User: The site on this target, the tail terminator from a Phycisphaerae bacterium, mixes nonpolar side chains with exposed backbone and scattered charges. A binder must cover the greasy parts without stranding polar groups away from water.

The target sequence is MVRKLMAEIADIATAMVDALNGHTFPMAFTATREYAPLADLKDMGVLHVTVVPSGIELLPLARHLAQDDVTVDVAIQQKLKTMDVAESDVLMAMVELIGDYIRQRGTFAPGQWLGATNLPIYSQEHMREMRVFTSVISVTLRVHKQWPG

The starting 92-residue minibinder is SSSDEGETKEEKRERYADALAVAQAFQKQLLKNKEAAQKKLAKVLKDKKEDPEEEPAYSQNELFMKLWLKFVDRNIAKNQRQIDRFEAVLAQ

This is the structural model for those sequences.
Amino acid sequence: MVRKLMAEIADIATAMVDALNGHTFPMAFTATREYAPLADLKDMGVLHVTVVPSGIELLPLARHLAQDDVTVDVAIQQKLKTMDVAESDVLMAMVELIGDYIRQRGTFAPGQWLGATNLPIYSQEHMREMRVFTSVISVTLRVHKQWPG
Amino acid sequence: SSSDEGETKEEKRERYADALAVAQAFQKQLLKNKEAAQKKLAKVLKDKKEDPEEEPAYSQNELFMKLWLKFVDRNIAKNQRQIDRFEAVLAQ
């Protein structure tokens, strides 16, 4: 039913936020669930991690089997202070650590990790023109469901 | 064929009708996301005009918002193709 599926993608995104906030990373952040990965420029002085439900592919395969592939974008952003390579390298390492944690955890109920992409690893346009590091990890999680019948 | 043996035409139509309803509900959410992004872009453009000393910062925010609107539009288009596929099945 429609209400169940909308709860499903929200539950997956919330579970990911809770998992990220429950794990200790080298840099502090509080992950949030949003419908757009936006920050006011004044808010980007600290590391922002935003979990955005971005897609669902519905595969009504057979009478007793359905497969939903849910896509959640994890936006990782911070305004750069010095523009030194070392500053960007720290944020690149955080992107890798966040992506690795999501993969290793594997489950964000009711979804199971299927894959992720991080291309481009960061936006050169945002860095040059905005002095903002921006990276997006698109995570796909699979839900297997049985249709009533 | 990929259909369960013994599934009626009406049972198959119910599965696809349910999937269509979900895809349509998700499209409404994507359109809300687009509207929110458009409102934030409008605020950035207004602030840029009203605060010329900070114009370079607002021009940077403008570029970010425009990129995000491309992502949202791409996701809307992908989901619309999914809606179209389900509607075609239900029209048979």

Expert: The structures here are computer models, and every effect on binding is predicted from them rather than measured.

User: Label the E11Q, R15I, W68Y variant as a gain, a loss or neutral for binding.

Expert: Neutral, by prediction. On the binder's first helix, Gln11 gives up a salt bridge to target Arg63, while Ile15 touches target Pro60 without arginine's backbone hydrogen bond. On the second helix, Tyr68 keeps tryptophan's contact with target Pro37 but loses Ala36 and Val52. The starting design stays.

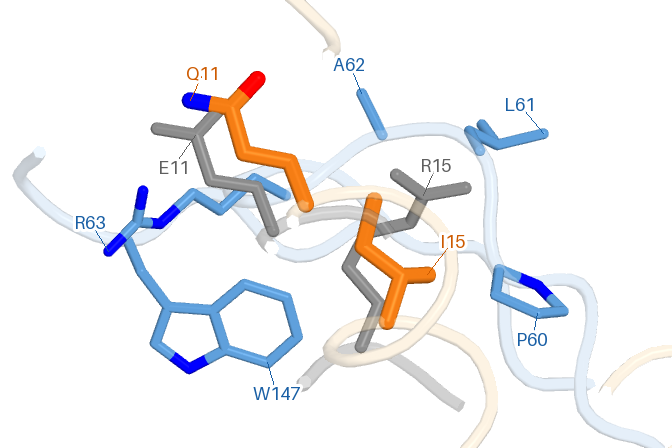
R15I and E11Q, with old side chains gray, new ones orange, and target Pro60, Leu61, Ala62, Arg63 and Trp147 blue. Throughout, dashed lines are the polar contacts of just the one model drawn; a bond that most other predictions lack is treated as absent in the text.

User: Is the D4E variant a weaker or stronger partner?

Expert: Apparently neither, in the model. Near the binder's N-terminus, Asp4 hydrogen-bonds to the backbone of target Arg63. The longer glutamate finds no lasting partner, suggesting that this bond is dispensable.

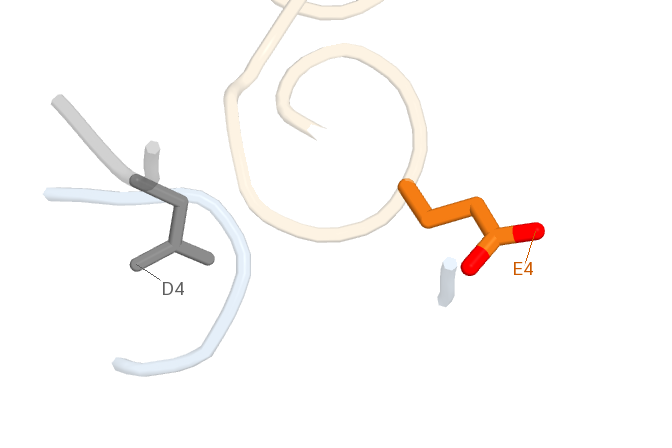
D4E, with the old binder laid onto the new pose and no target residue near enough to draw.

User: Does N75I gain or lose affinity against the best design so far?

Expert: Neither; predicted affinity is conserved. Asn75, on the binder's second helix, hydrogen-bonds to the backbone of target Ser54 in a strand. Isoleucine can only rest against that residue, perhaps trading the bond for packing.

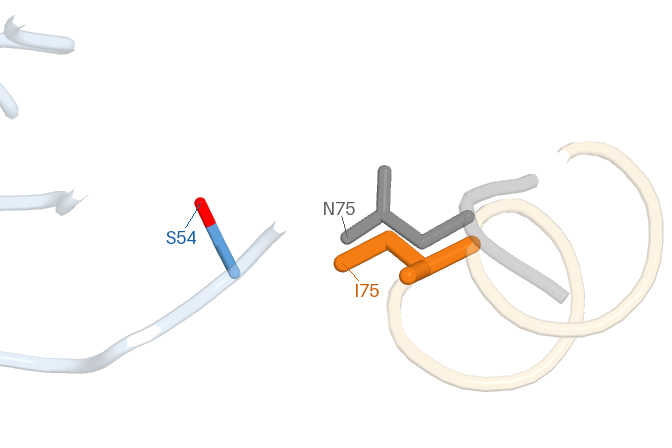
N75I beside target Ser54.

User: Does N61T favour binding or disfavour it?

Expert: Neither, the prediction suggests. Asn61 on the binder's second helix only grazes target Leu41, and threonine makes no consistent contact, so little seems at stake.

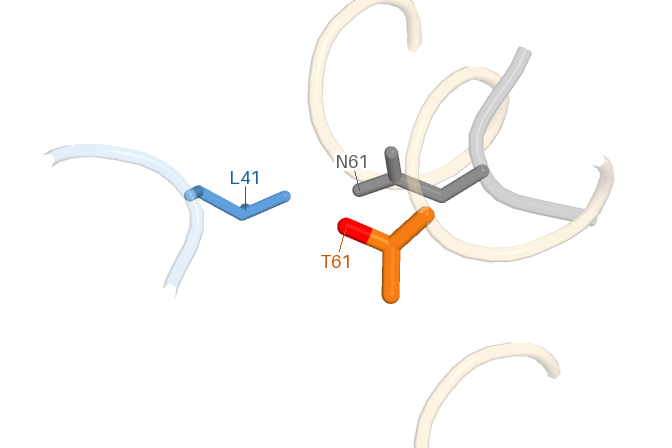
N61T with target Leu41.

User: Is A21V, A57L, Q60V a gain, a loss or neutral?

Expert: Neutral, as computed. Binder Val21 skims target Val2, as alanine does. On the second helix, Leu57 newly reaches target Lys42 and Met44, and Val60 adds target Val132 to glutamine's contact with Met130. The added nonpolar contact brings no evident advantage.

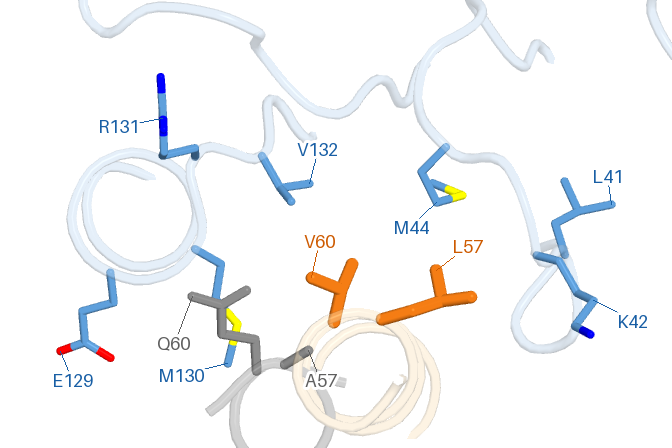
Q60V and A57L with target Lys42, Met44, Met130, Val132 and their neighbours.

User: Does N33H make a weaker or stronger partner?

Expert: Neither is expected. On the binder's first helix, histidine still lies against target Tyr35 but lacks asparagine's hydrogen bond to its backbone. Packing alone may suffice here.

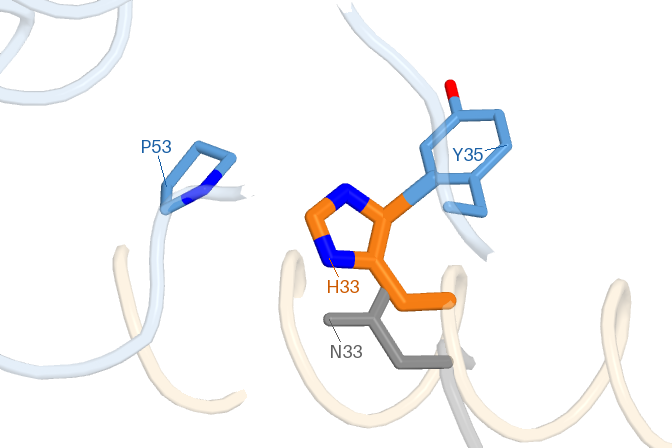
N33H with target Tyr35 and Pro53.

User: Explain whether E11Y, A21V, W68V gains or loses affinity.

Expert: Computed affinity holds level. Binder Tyr11 forfeits the salt bridge to target Arg63, while Val21 now settles against target Val2. Binder Val68, much smaller than tryptophan, retains only target Pro37. These changes could offset one another, or each could matter little.

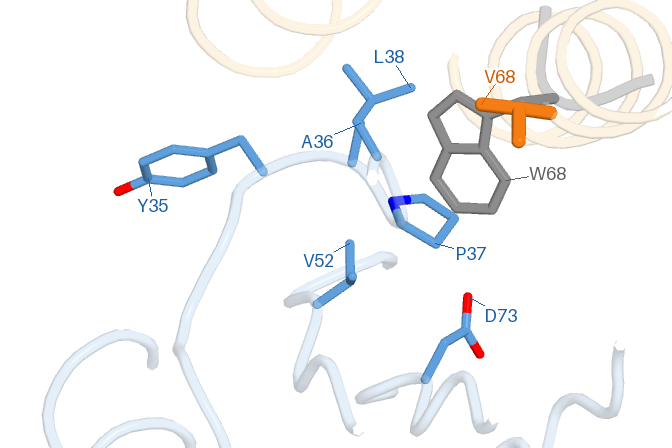
W68V with target residues including Ala36, Pro37 and Val52.

User: Is D4K favourable or unfavourable for binding?

Expert: Neither, as modelled. Binder Lys4 loses aspartate's hydrogen bond and scarcely reaches target Arg63. Tolerance of a reversed charge suggests a peripheral position.

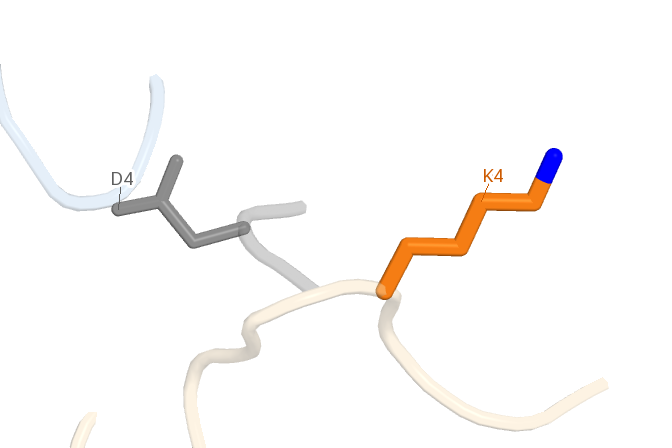
D4K, with the old binder overlaid on the new pose and no target residue within drawing range.

User: How would you label V22D, A37L, Q82N: gain, loss or neutral?

Expert: A predicted loss. The variant has no reliable placement on the target, so its contacts are unknown. In the starting design, binder Val22 nestles among target Val2, Leu5 and Leu58, binder Gln82 hydrogen-bonds to the backbone of target Ile56 and Leu58, and binder Ala37 has no regular partner. Burying aspartate in a greasy patch is probably costly, and the shorter asparagine may miss the strand, but no single mutation can be blamed.

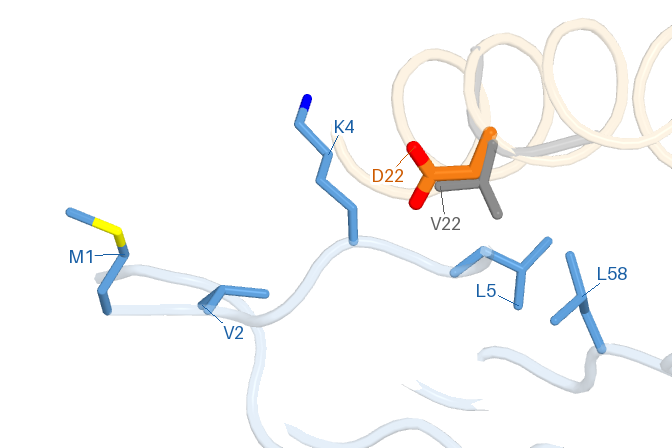
V22D with target Met1, Val2, Lys4, Leu5 and Leu58.

User: Is the D4A, A37R, L67I variant weaker or stronger?

Expert: Apparently neither, by prediction. Binder Ala4 lets go of target Arg63, and Arg37 reaches target Leu38, which alanine does not. On the second helix, Ile67 keeps leucine's contact with target His126 and adds Glu125. The starting design remains the best so far.

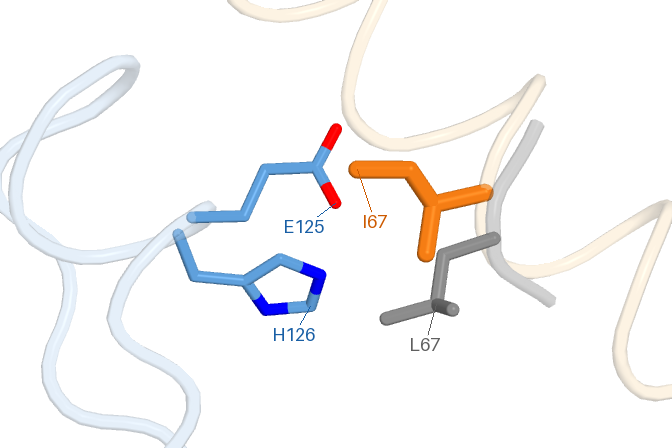
L67I beside target Glu125 and His126.

User: Does E7Q, E11V, A21L gain or lose affinity?

Expert: It gains predicted affinity, and all three first-helix mutations carry forward. Binder Gln7 loosens its contact with target Arg63, Val11 abandons the salt bridge to it, and Leu21, like alanine, only brushes target Val2. Elsewhere, binder Phe64 picks up target Thr134, while binder Arg15 loses its hydrogen bond to target Pro60. These contacts do not readily explain the gain, and no mutation earns the credit alone.

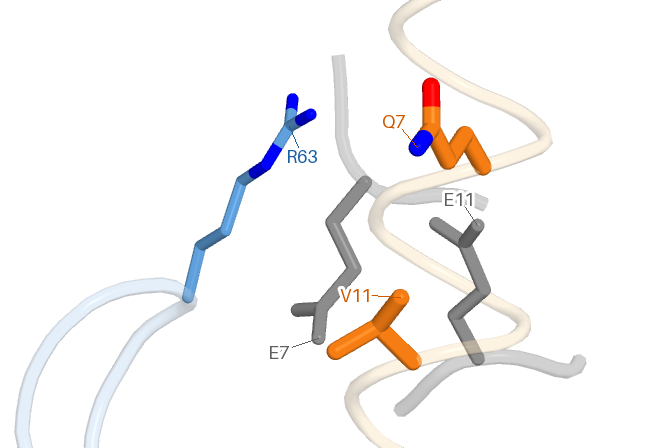
E7Q and E11V with target Arg63, the old binder laid onto the new pose.

User: Does adding N75R favour binding or disfavour it?

Expert: It favours predicted binding by a large margin and joins the best design so far. In the preceding design, binder Asn75 merely rests against target Ser54. Arginine keeps that contact, hydrogen-bonds to the serine's backbone and forms a salt bridge with target Asp73. Its length and charge plausibly supply what asparagine and isoleucine cannot. Other contacts shift too, with binder Leu21 and Ala25 now meeting target Val2 and Met6, respectively.

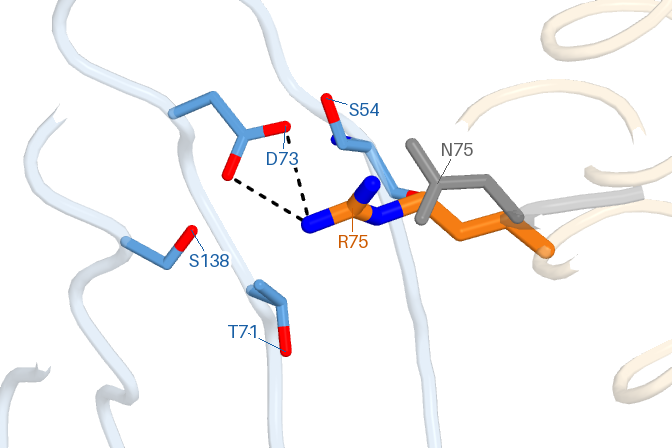
N75R with target Ser54, Thr71, Asp73 and Ser138.

User: Label the reversion Q7E as gain, loss or neutral.

Expert: Neutral in the model, so Gln7 stays. That binder residue has no stable contact by now, and glutamate only skims target Arg63, probably too loosely for the opposite charges to matter.

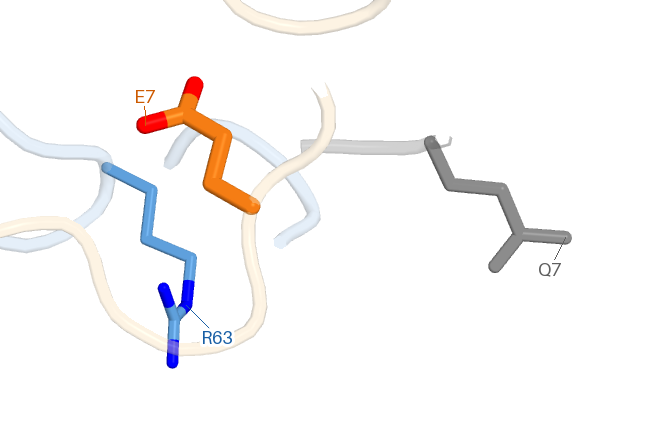
Q7E with target Arg63, the old binder overlaid on the new pose.

User: Is A25E a weaker or stronger partner?

Expert: Neither, the computation suggests. On the binder's first helix, both side chains lean on target Met6, which offers glutamate no complementary charge. Alanine is retained.

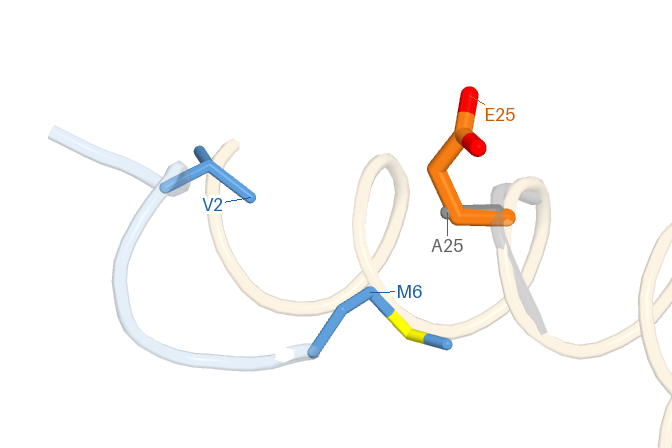
A25E with target Val2 and Met6.

User: Explain whether D18E gains or loses affinity.

Expert: Affinity is expected to be conserved. Asp18 on the binder's first helix touches target Met1, whereas glutamate holds no contact. That interaction seems minor, and the mutation is not kept.

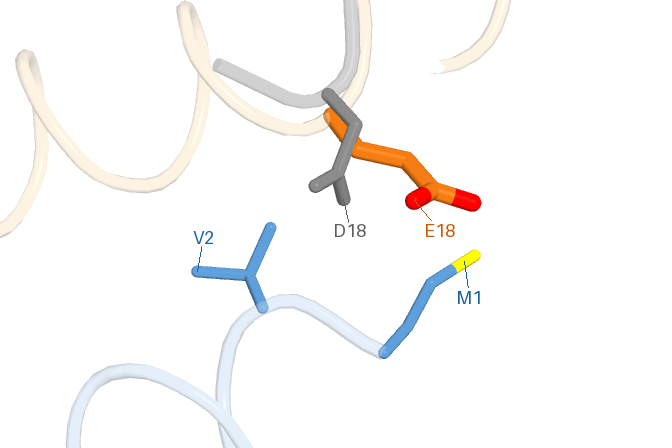
D18E with target Met1 and Val2.

User: Does N33R, M65N, F86L favour binding or disfavour it?

Expert: It is predicted to disfavour binding heavily, and no trustworthy complex emerges. In the best design so far, binder Asn33 contacts target Tyr35 and hydrogen-bonds to the backbone of Pro53. Binder Met65 covers target Ala39, and binder Phe86 covers target Leu58 and Pro60. Arginine may crowd a spot that tolerates histidine in the starting design, while the other mutations shrink nonpolar surface. Their effects cannot be separated.

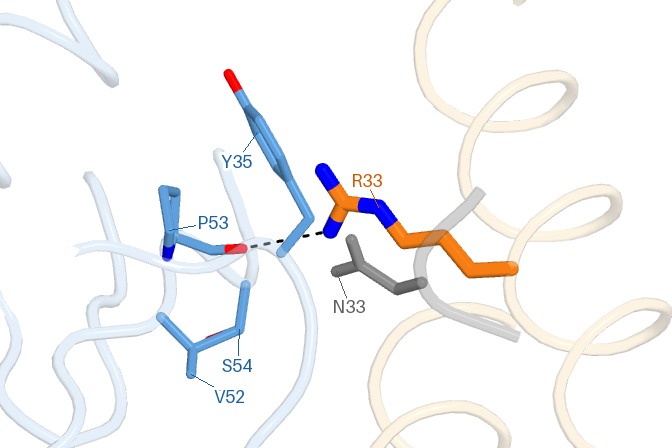
N33R with target Tyr35, Val52, Pro53 and Ser54.

User: Which design is best overall?

Expert: The one carrying E7Q, E11V, A21L and N75R, which has a confidently modelled interface and is predicted to bind far better than the start.

Its sequence is SSSDEGQTKEVKRERYADALLVAQAFQKQLLKNKEAAQKKLAKVLKDKKEDPEEEPAYSQNELFMKLWLKFVDRRIAKNQRQIDRFEAVLAQ

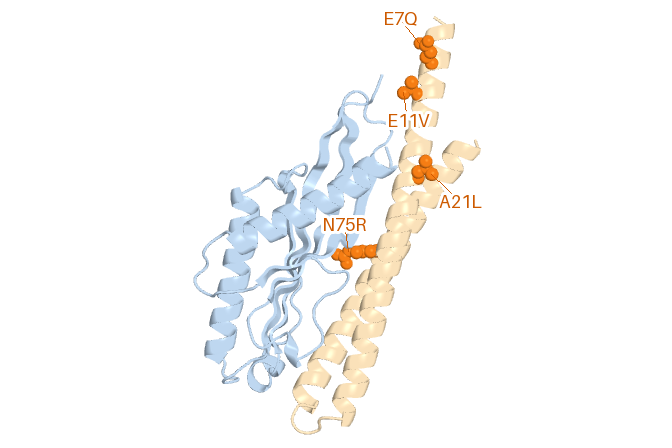
The final complex, with the target pale blue, the binder pale orange, and E7Q, E11V, A21L and N75R as orange spheres.

User: What does this target want from a binder?

Expert: The predictions most clearly favour arginine at binder position 75, long and positive enough to engage both target Asp73 and the Ser54 backbone. They also favour Gln7, Val11 and Leu21 as a set, while the binder's N-terminal bonds to target Arg63 appear optional.

Nonpolar side chains carry much of the modelled interface. Binder Val22 and Phe26 cover the patch around target Leu5, Met6, Ile56 and Leu58. Binder Phe64 and Trp68 meet target Pro37 and Val136, although the starting design tolerates smaller residues at 68, and binder Phe86 lies on target Leu58 and Pro60. The amides of binder Asn33, Gln60 and Gln82 satisfy exposed target backbone.

The combinations to avoid are V22D, A37L, Q82N and N33R, M65N, F86L. By inference, the predictions favour keeping charge out of the greasy patch and preserving the packing and backbone hydrogen bonds around it.